# Substitutions in a nanobody against PTS sugar transporter subunit IIB

The target was PTS sugar transporter subunit IIB.

Target sequence: MRNIVLLCNMGMSTSLMVNKMRETAKEEGYECEINAYALQKAEEIMASADILLIGPQIAYELGRLKQTYPDKKIEAIDMMDYGRMDGKKVLHHVKDVLGD

Starting nanobody, numbered sequentially rather than by an antibody scheme: EVQLVESGGGLVQPGGSLRLSCAASGFVPPNYQDAWFRQAPGKEREGVSGIIWDGGFTYYADSVKGRFTISSDNAKNTVYLQMNSLRPEDTAVYYCARLVYVRRSRNSNDVYVYWGKGTLVTVSS

All structures here were computed, and every binding outcome is a prediction drawn from them, not a measurement.

## 1. I52F and W53T

In the binder's CDR2, I52 rested on target M79, and W53 covered M79 and M80. The predicted outcome of I52F with W53T was a large loss of binding against the parent, meaning the best design so far. The mutant could not be placed reliably on the target. Crowding at 52 or loss of the indole at 53 could have been responsible.

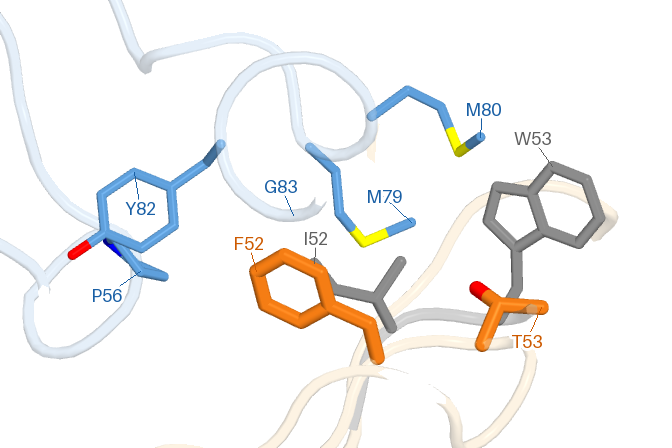
I52F and W53T near target M79 and M80, with old side chains gray, new ones orange and target residues blue. These views use one predicted model apiece and draw its polar contacts as dashes; the discussion ignores those that don't recur across predictions.

## 2. N109D

N109 in CDR3 lay against target E75 and A76, hydrogen-bonding to E75 and the A76 backbone, while its own backbone bonded to target K66. Compared with the parent, N109D was computed to bind worse. Of those contacts only the K66 bond survived, and binder Y59 lost its bond to target P56, although binder Q33 gained packing on M79. The new carboxylate sat near that of E75, so repulsion was the likely cause.

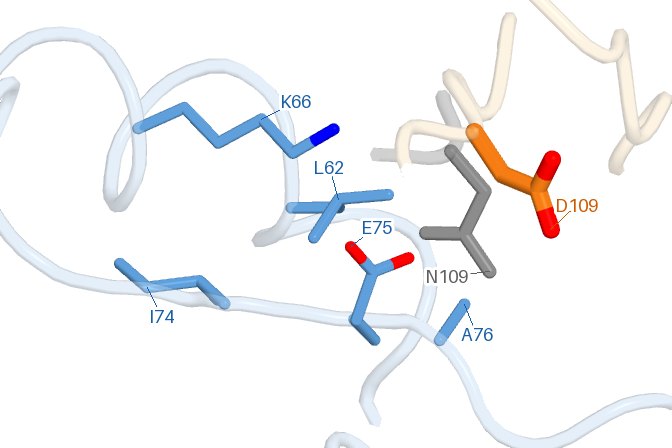
N109D beside target K66, E75 and A76.

## 3. Y59L and S108G

Y59 in CDR2 packed against target P56 and Q57 and hydrogen-bonded to the P56 backbone, while S108 in CDR3 only grazed target K66 and E75. Y59L with S108G was predicted to leave the nanobody far less able to bind, and no dependable complex emerged. Leucine lacks tyrosine's ring and hydroxyl, a plausible cause, though this mutant did not separate the substitutions.

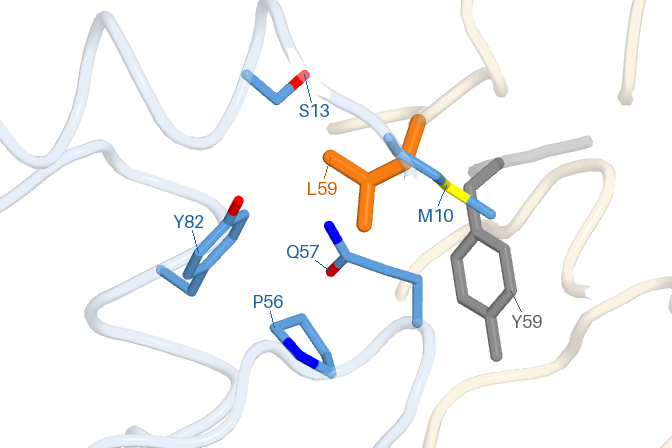
Y59L beside target P56 and Q57.

## 4. I52N and N107P

Binder I52 lay on target M79, and N107 in CDR3 skimmed target E75, D96 and V97. The modelled effect of I52N with N107P was greatly reduced engagement, with no trustworthy binding position. Asparagine may have been too polar for the methionine surface, or proline may have bent the loop unfavorably.

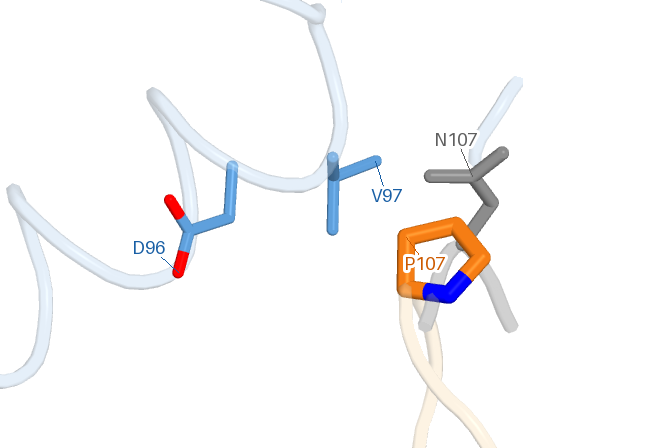
N107P near target D96 and V97.

## 5. N31F and N109L

N31 in CDR1 made marginal contact with target M79 and M80, while binder N109 bonded to target K66, E75 and A76. Given N31F and N109L, the nanobody was expected to bind far worse. Its placement became uncertain. Both substitutions exchanged a hydrogen-bonding amide for a larger hydrophobic group, and neither could be blamed alone.

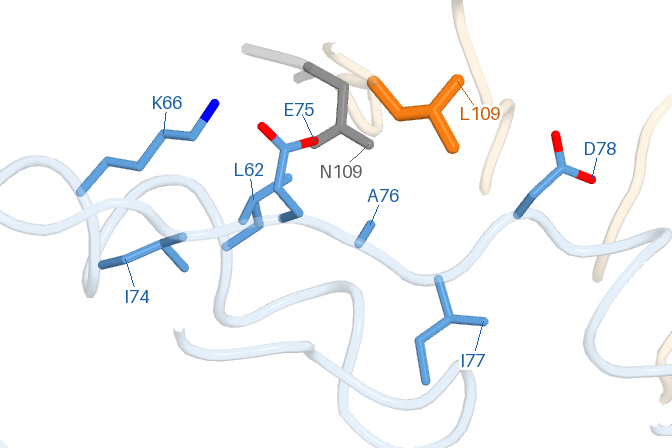
N109L among target K66, E75 and A76.

## 6. F57I

The ring of F57 in CDR2 lay against target Y82 and G83. F57I was predicted to be strongly unfavorable, and the mutant found no convincing fit. A glycine such as G83 leaves backbone exposed, which a flat ring probably covered better than a short, branched side chain could.

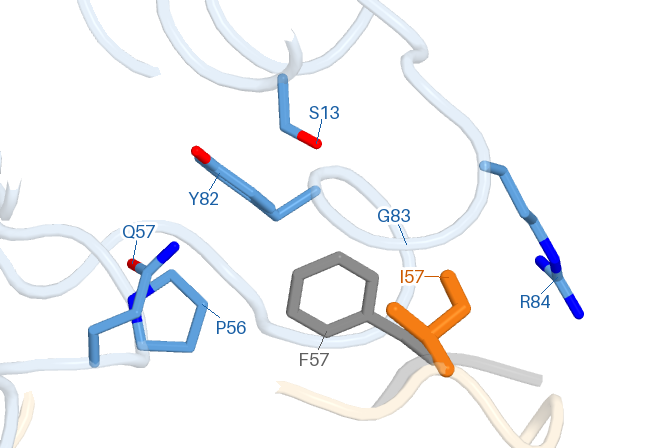
F57I, laid onto the parent's pose, near target Y82 and G83.

## 7. Q33I and Y101F

Q33 in CDR1 hydrogen-bonded to the backbone of target P56, and Y101 in CDR3 rested on target A76 and M79. The computed outcome of Q33I with Y101F was a large loss, with no reliable complex to inspect. Isoleucine cannot make glutamine's side-chain bond, which may explain it, but removing the tyrosine hydroxyl could also have mattered.

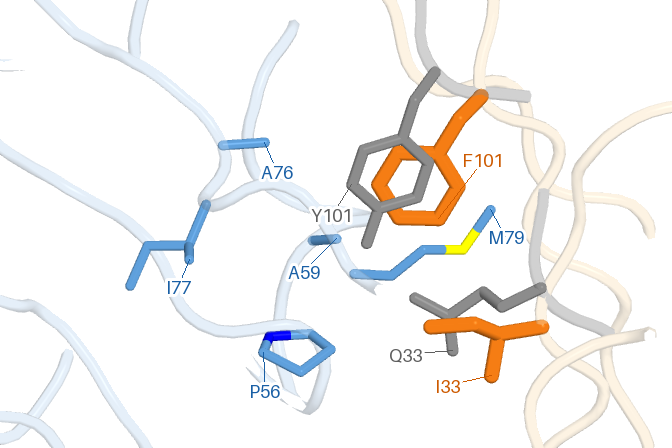
Q33I and Y101F around target P56, A76 and M79.

## 8. D54S

D54 in CDR2 only brushed target M80. With the parent as the point of comparison, D54S was a wash in predicted binding. Serine settled against M80, and binder Q33 and I52 gained packing on target M79 and P56, respectively, but binder N109 lost its bond to E75. These changes may have cancelled, and the substitution was not kept.

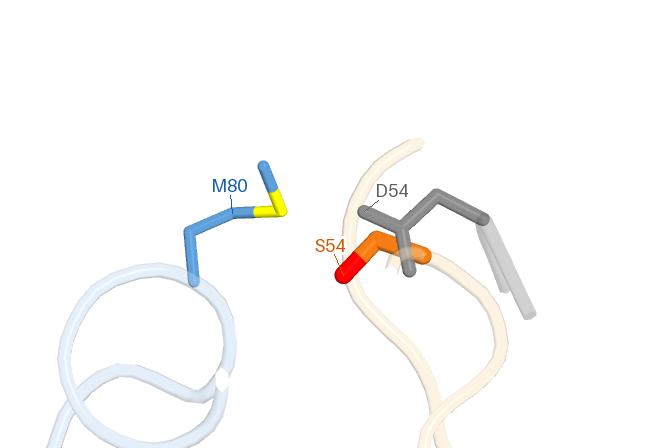
D54S beside target M80.

## 9. F57Y and S108G

Binder F57 covered target Y82 and G83, while binder S108 scarcely reached target K66 and E75. F57Y with S108G was predicted to leave the nanobody better able to bind, and this mutant replaced the starting design as the parent.

Tyrosine kept the ring's contacts and added target P56. The G108 backbone hydrogen-bonded to target E75, while binder N109 lost its own bond and packing there. Glycine can adopt backbone angles that other residues disfavor, so it may have let the loop settle differently. This mutant alone could not apportion the gain.

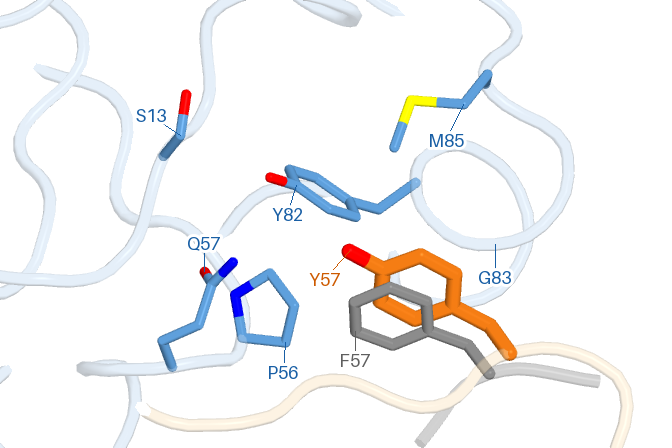
F57Y among target P56, Y82 and G83.

## 10. G108S

Binder G108 bonded through its backbone to target E75, and G108S restored serine while retaining Y57. Its effect on modelled engagement was a steep reduction. The bond disappeared, leaving serine in only faint contact with E75. The reversion isolated position 108: alongside Y57, glycine mattered, probably through the loop shape it allowed.

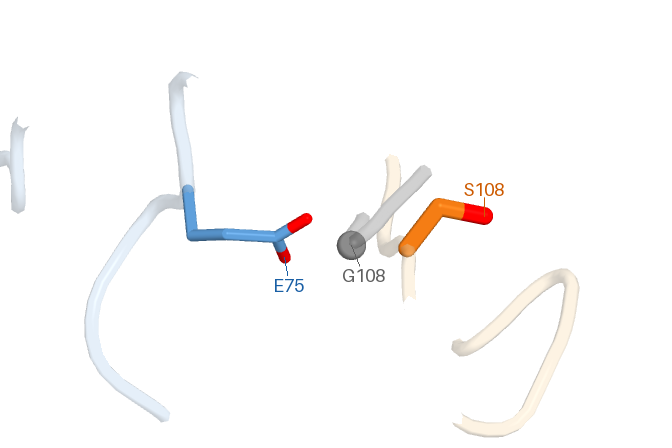
G108S beside target E75.

## 11. Y101W

Binder Y101 sat against target A76 and M79. Given Y101W, the nanobody was expected to bind far worse. Tryptophan nevertheless kept those contacts, reached target P56 and A59, and hydrogen-bonded to the I77 backbone, while binder G108 lost its bond to E75. The contacts alone did not explain so large a loss, but accommodating the bulky indole may have strained CDR3.

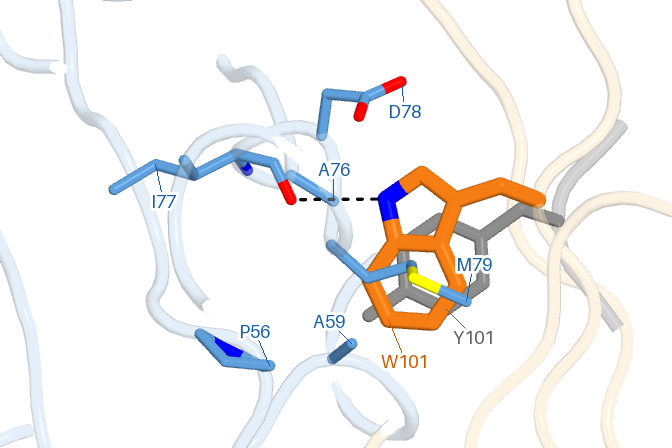
Y101W among target P56, A59, A76, I77 and M79.

## 12. N31F and Y59F

Binder N31 lightly touched target M79, and binder Y59 lay on target P56 and Q57, bonding to the P56 backbone. N31F with Y59F was computed to be highly unfavorable, and no credible arrangement was found. The missing tyrosine hydroxyl was a reasonable suspect, but N31F had also appeared in mutant 5, so either substitution could have done the damage.

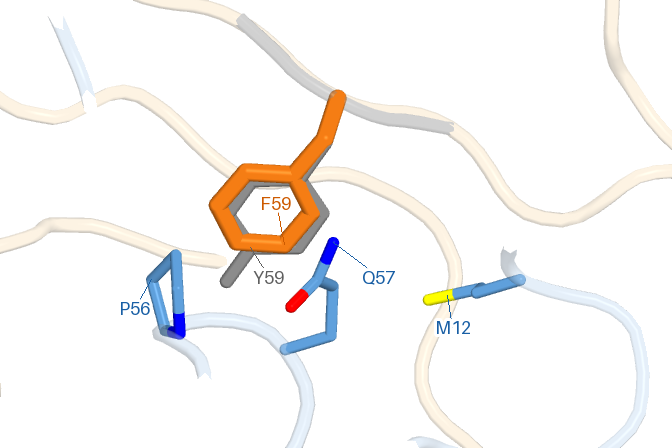
Y59F, laid onto the parent's pose, near target M12, P56 and Q57.

## 13. Y32N

Y32 in CDR1 made only glancing contact with target M79. The predicted outcome of Y32N was a large loss, and the nanobody had no well-defined position on the target. So slight a contact did not account for this. The ring may instead have supported the binder's own loops.

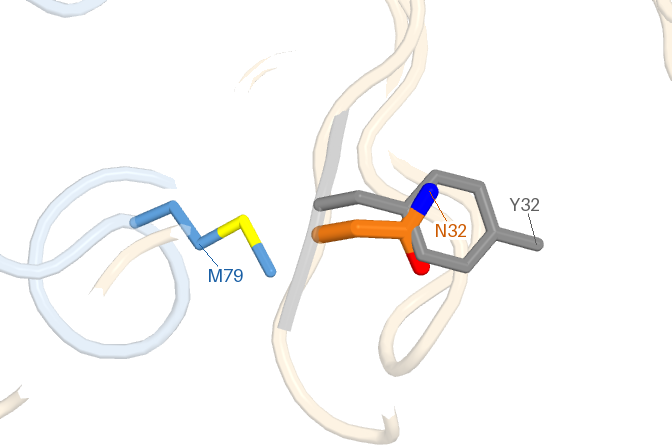
Y32N near target M79.

## 14. Y32S

Y32S replaced the same binder tyrosine at the edge of target M79. Against the parent, the computed result was a loss, though milder than with asparagine. Serine still grazed M79, and binder I52 gained packing on target P56. Again the contacts offered no explanation, but both results fitted a structural role for the ring.

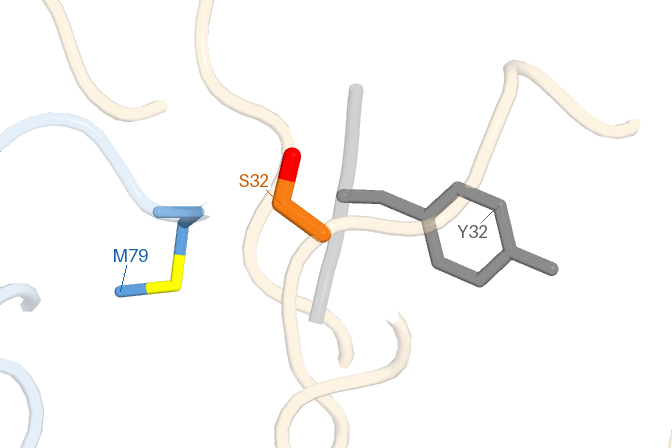
Y32S near target M79.

## 15. N109M

In this parent, binder N109 bonded through its backbone to target K66, packed against A76 and bonded to the A76 backbone. N109M was predicted to leave the nanobody about as able to bind, and it was not carried forward.

Methionine made backbone bonds to target K66 and E75 and lay against D78. Binder N107 gained contact with target V97, while binder G108 lost its E75 bond. New contacts apparently compensated for old ones, suggesting that neither the amide at 109 nor that particular G108 bond was indispensable.

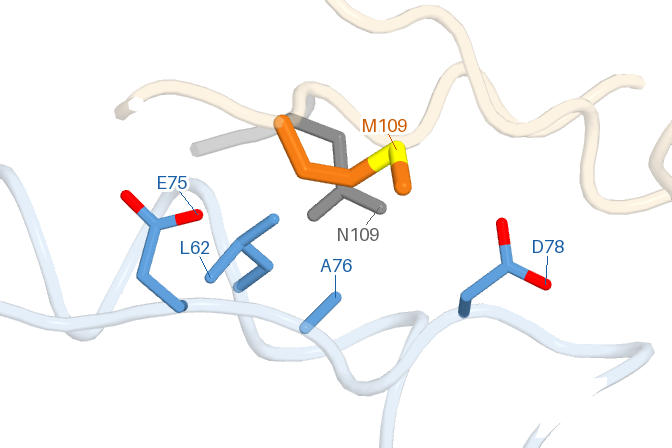
N109M among target E75, A76 and D78.

## 16. Y101L

Y101L put a smaller, aliphatic side chain where the binder's tyrosine had met target A76 and M79. Modelled engagement improved, and this mutant became the parent.

Leucine packed against target D78 instead. Binder N31 now hydrogen-bonded to D78 and the M79 backbone, and binder I52 reached target P56. Removing bulk from CDR3 probably let CDR1 approach the target, a reading consistent with the poor result for tryptophan. Much of the benefit seemed to arise away from the substituted residue.

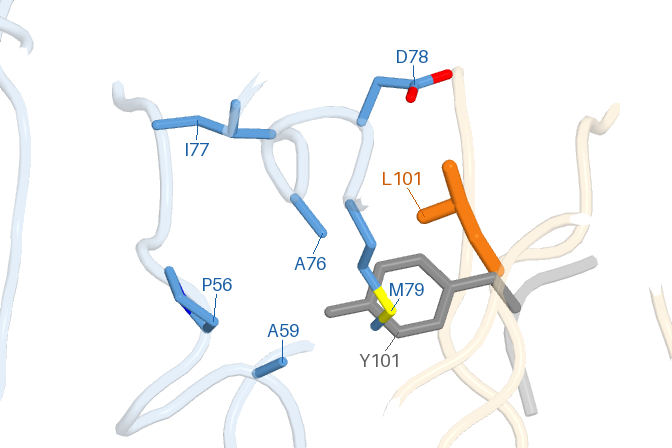
Y101L among target A76, D78 and M79.

## 17. D54N and N109G

Binder D54 now formed a salt bridge with target R84, while binder N109 lay against target E75 and A76 and bonded to K66 and the A76 backbone. With D54N and N109G, the nanobody was expected to bind far worse, and its docking was unresolved. Neutralizing 54 ruled out the salt bridge, and a glycine next to G108 may have made the loop too mobile. Their effects could not be separated.

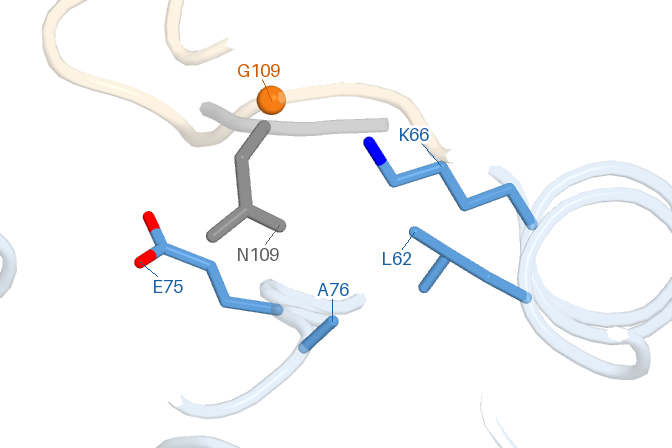
N109G beside target K66, E75 and A76.

## 18. Y57E

Binder Y57 now hydrogen-bonded to target S13 and nestled against S13, Y82 and M85. Y57E was predicted to be very unfavorable, yielding no reliable complex. Glutamate removed the ring and put a charge beside a largely nonpolar patch. Together with F57I, this suggested a preference for an aromatic side chain.

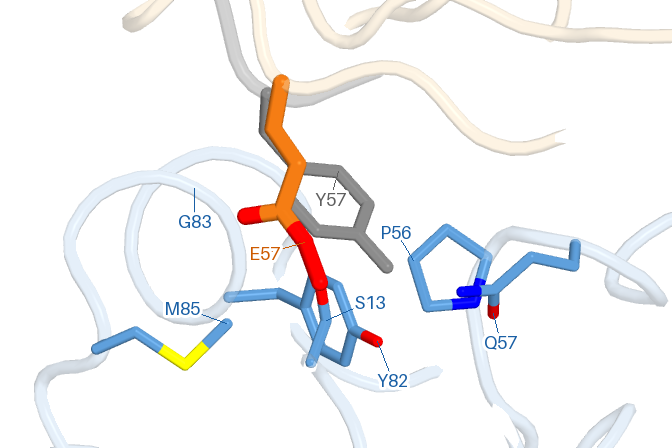
Y57E among target S13, Y82 and M85.

## The final design and what the predictions favor

The best design was mutant 16, carrying F57Y, S108G and Y101L. It was predicted to bind far better than the start, with moderate confidence in its modelled interface.

Final sequence: EVQLVESGGGLVQPGGSLRLSCAASGFVPPNYQDAWFRQAPGKEREGVSGIIWDGGYTYYADSVKGRFTISSDNAKNTVYLQMNSLRPEDTAVYYCARLVLVRRSRNGNDVYVYWGKGTLVTVSS

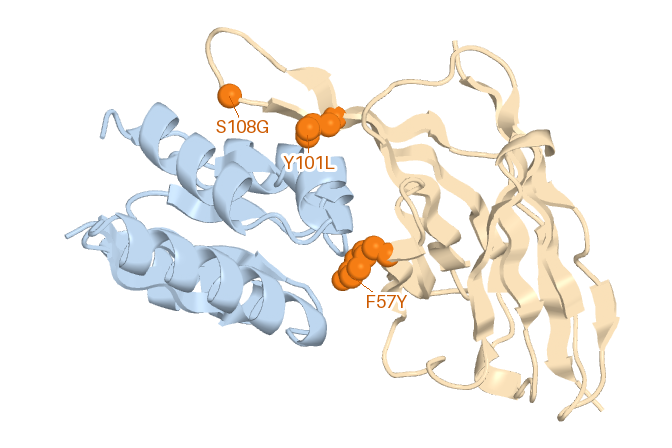
The final complex, with the target pale blue, the binder pale orange and the substitutions F57Y, Y101L and S108G as orange spheres.

The predictions favored broad nonpolar packing. Binder I52 covered target P56, M79 and G83, and an aromatic residue at binder 57 met target S13, Y82 and M85. Binder F37, L99, V111 and V113 covered the target helix bearing A59, Y60 and L62, although these positions were never varied.

Polar contacts complemented this packing. Binder Q33 and Y59 bonded to the target P56 backbone, binder N31 to target D78 and M79, and binder N109 to target K66 and A76. Binder D54 and D110 paired with target R84 and K66, respectively. Evidence for most of these came only from structures or paired substitutions, and serine was tolerated at 54 before its salt bridge appeared.

The clearest predicted preferences in the binder were for a ring at 57, leucine rather than a bulky aromatic at 101, glycine at 108 and retention of tyrosine at 32. The predictions argued against tryptophan at 101, small polar residues at 32, and negative charge at 57 or at 109, where neutral asparagine or methionine suited the surroundings of target E75.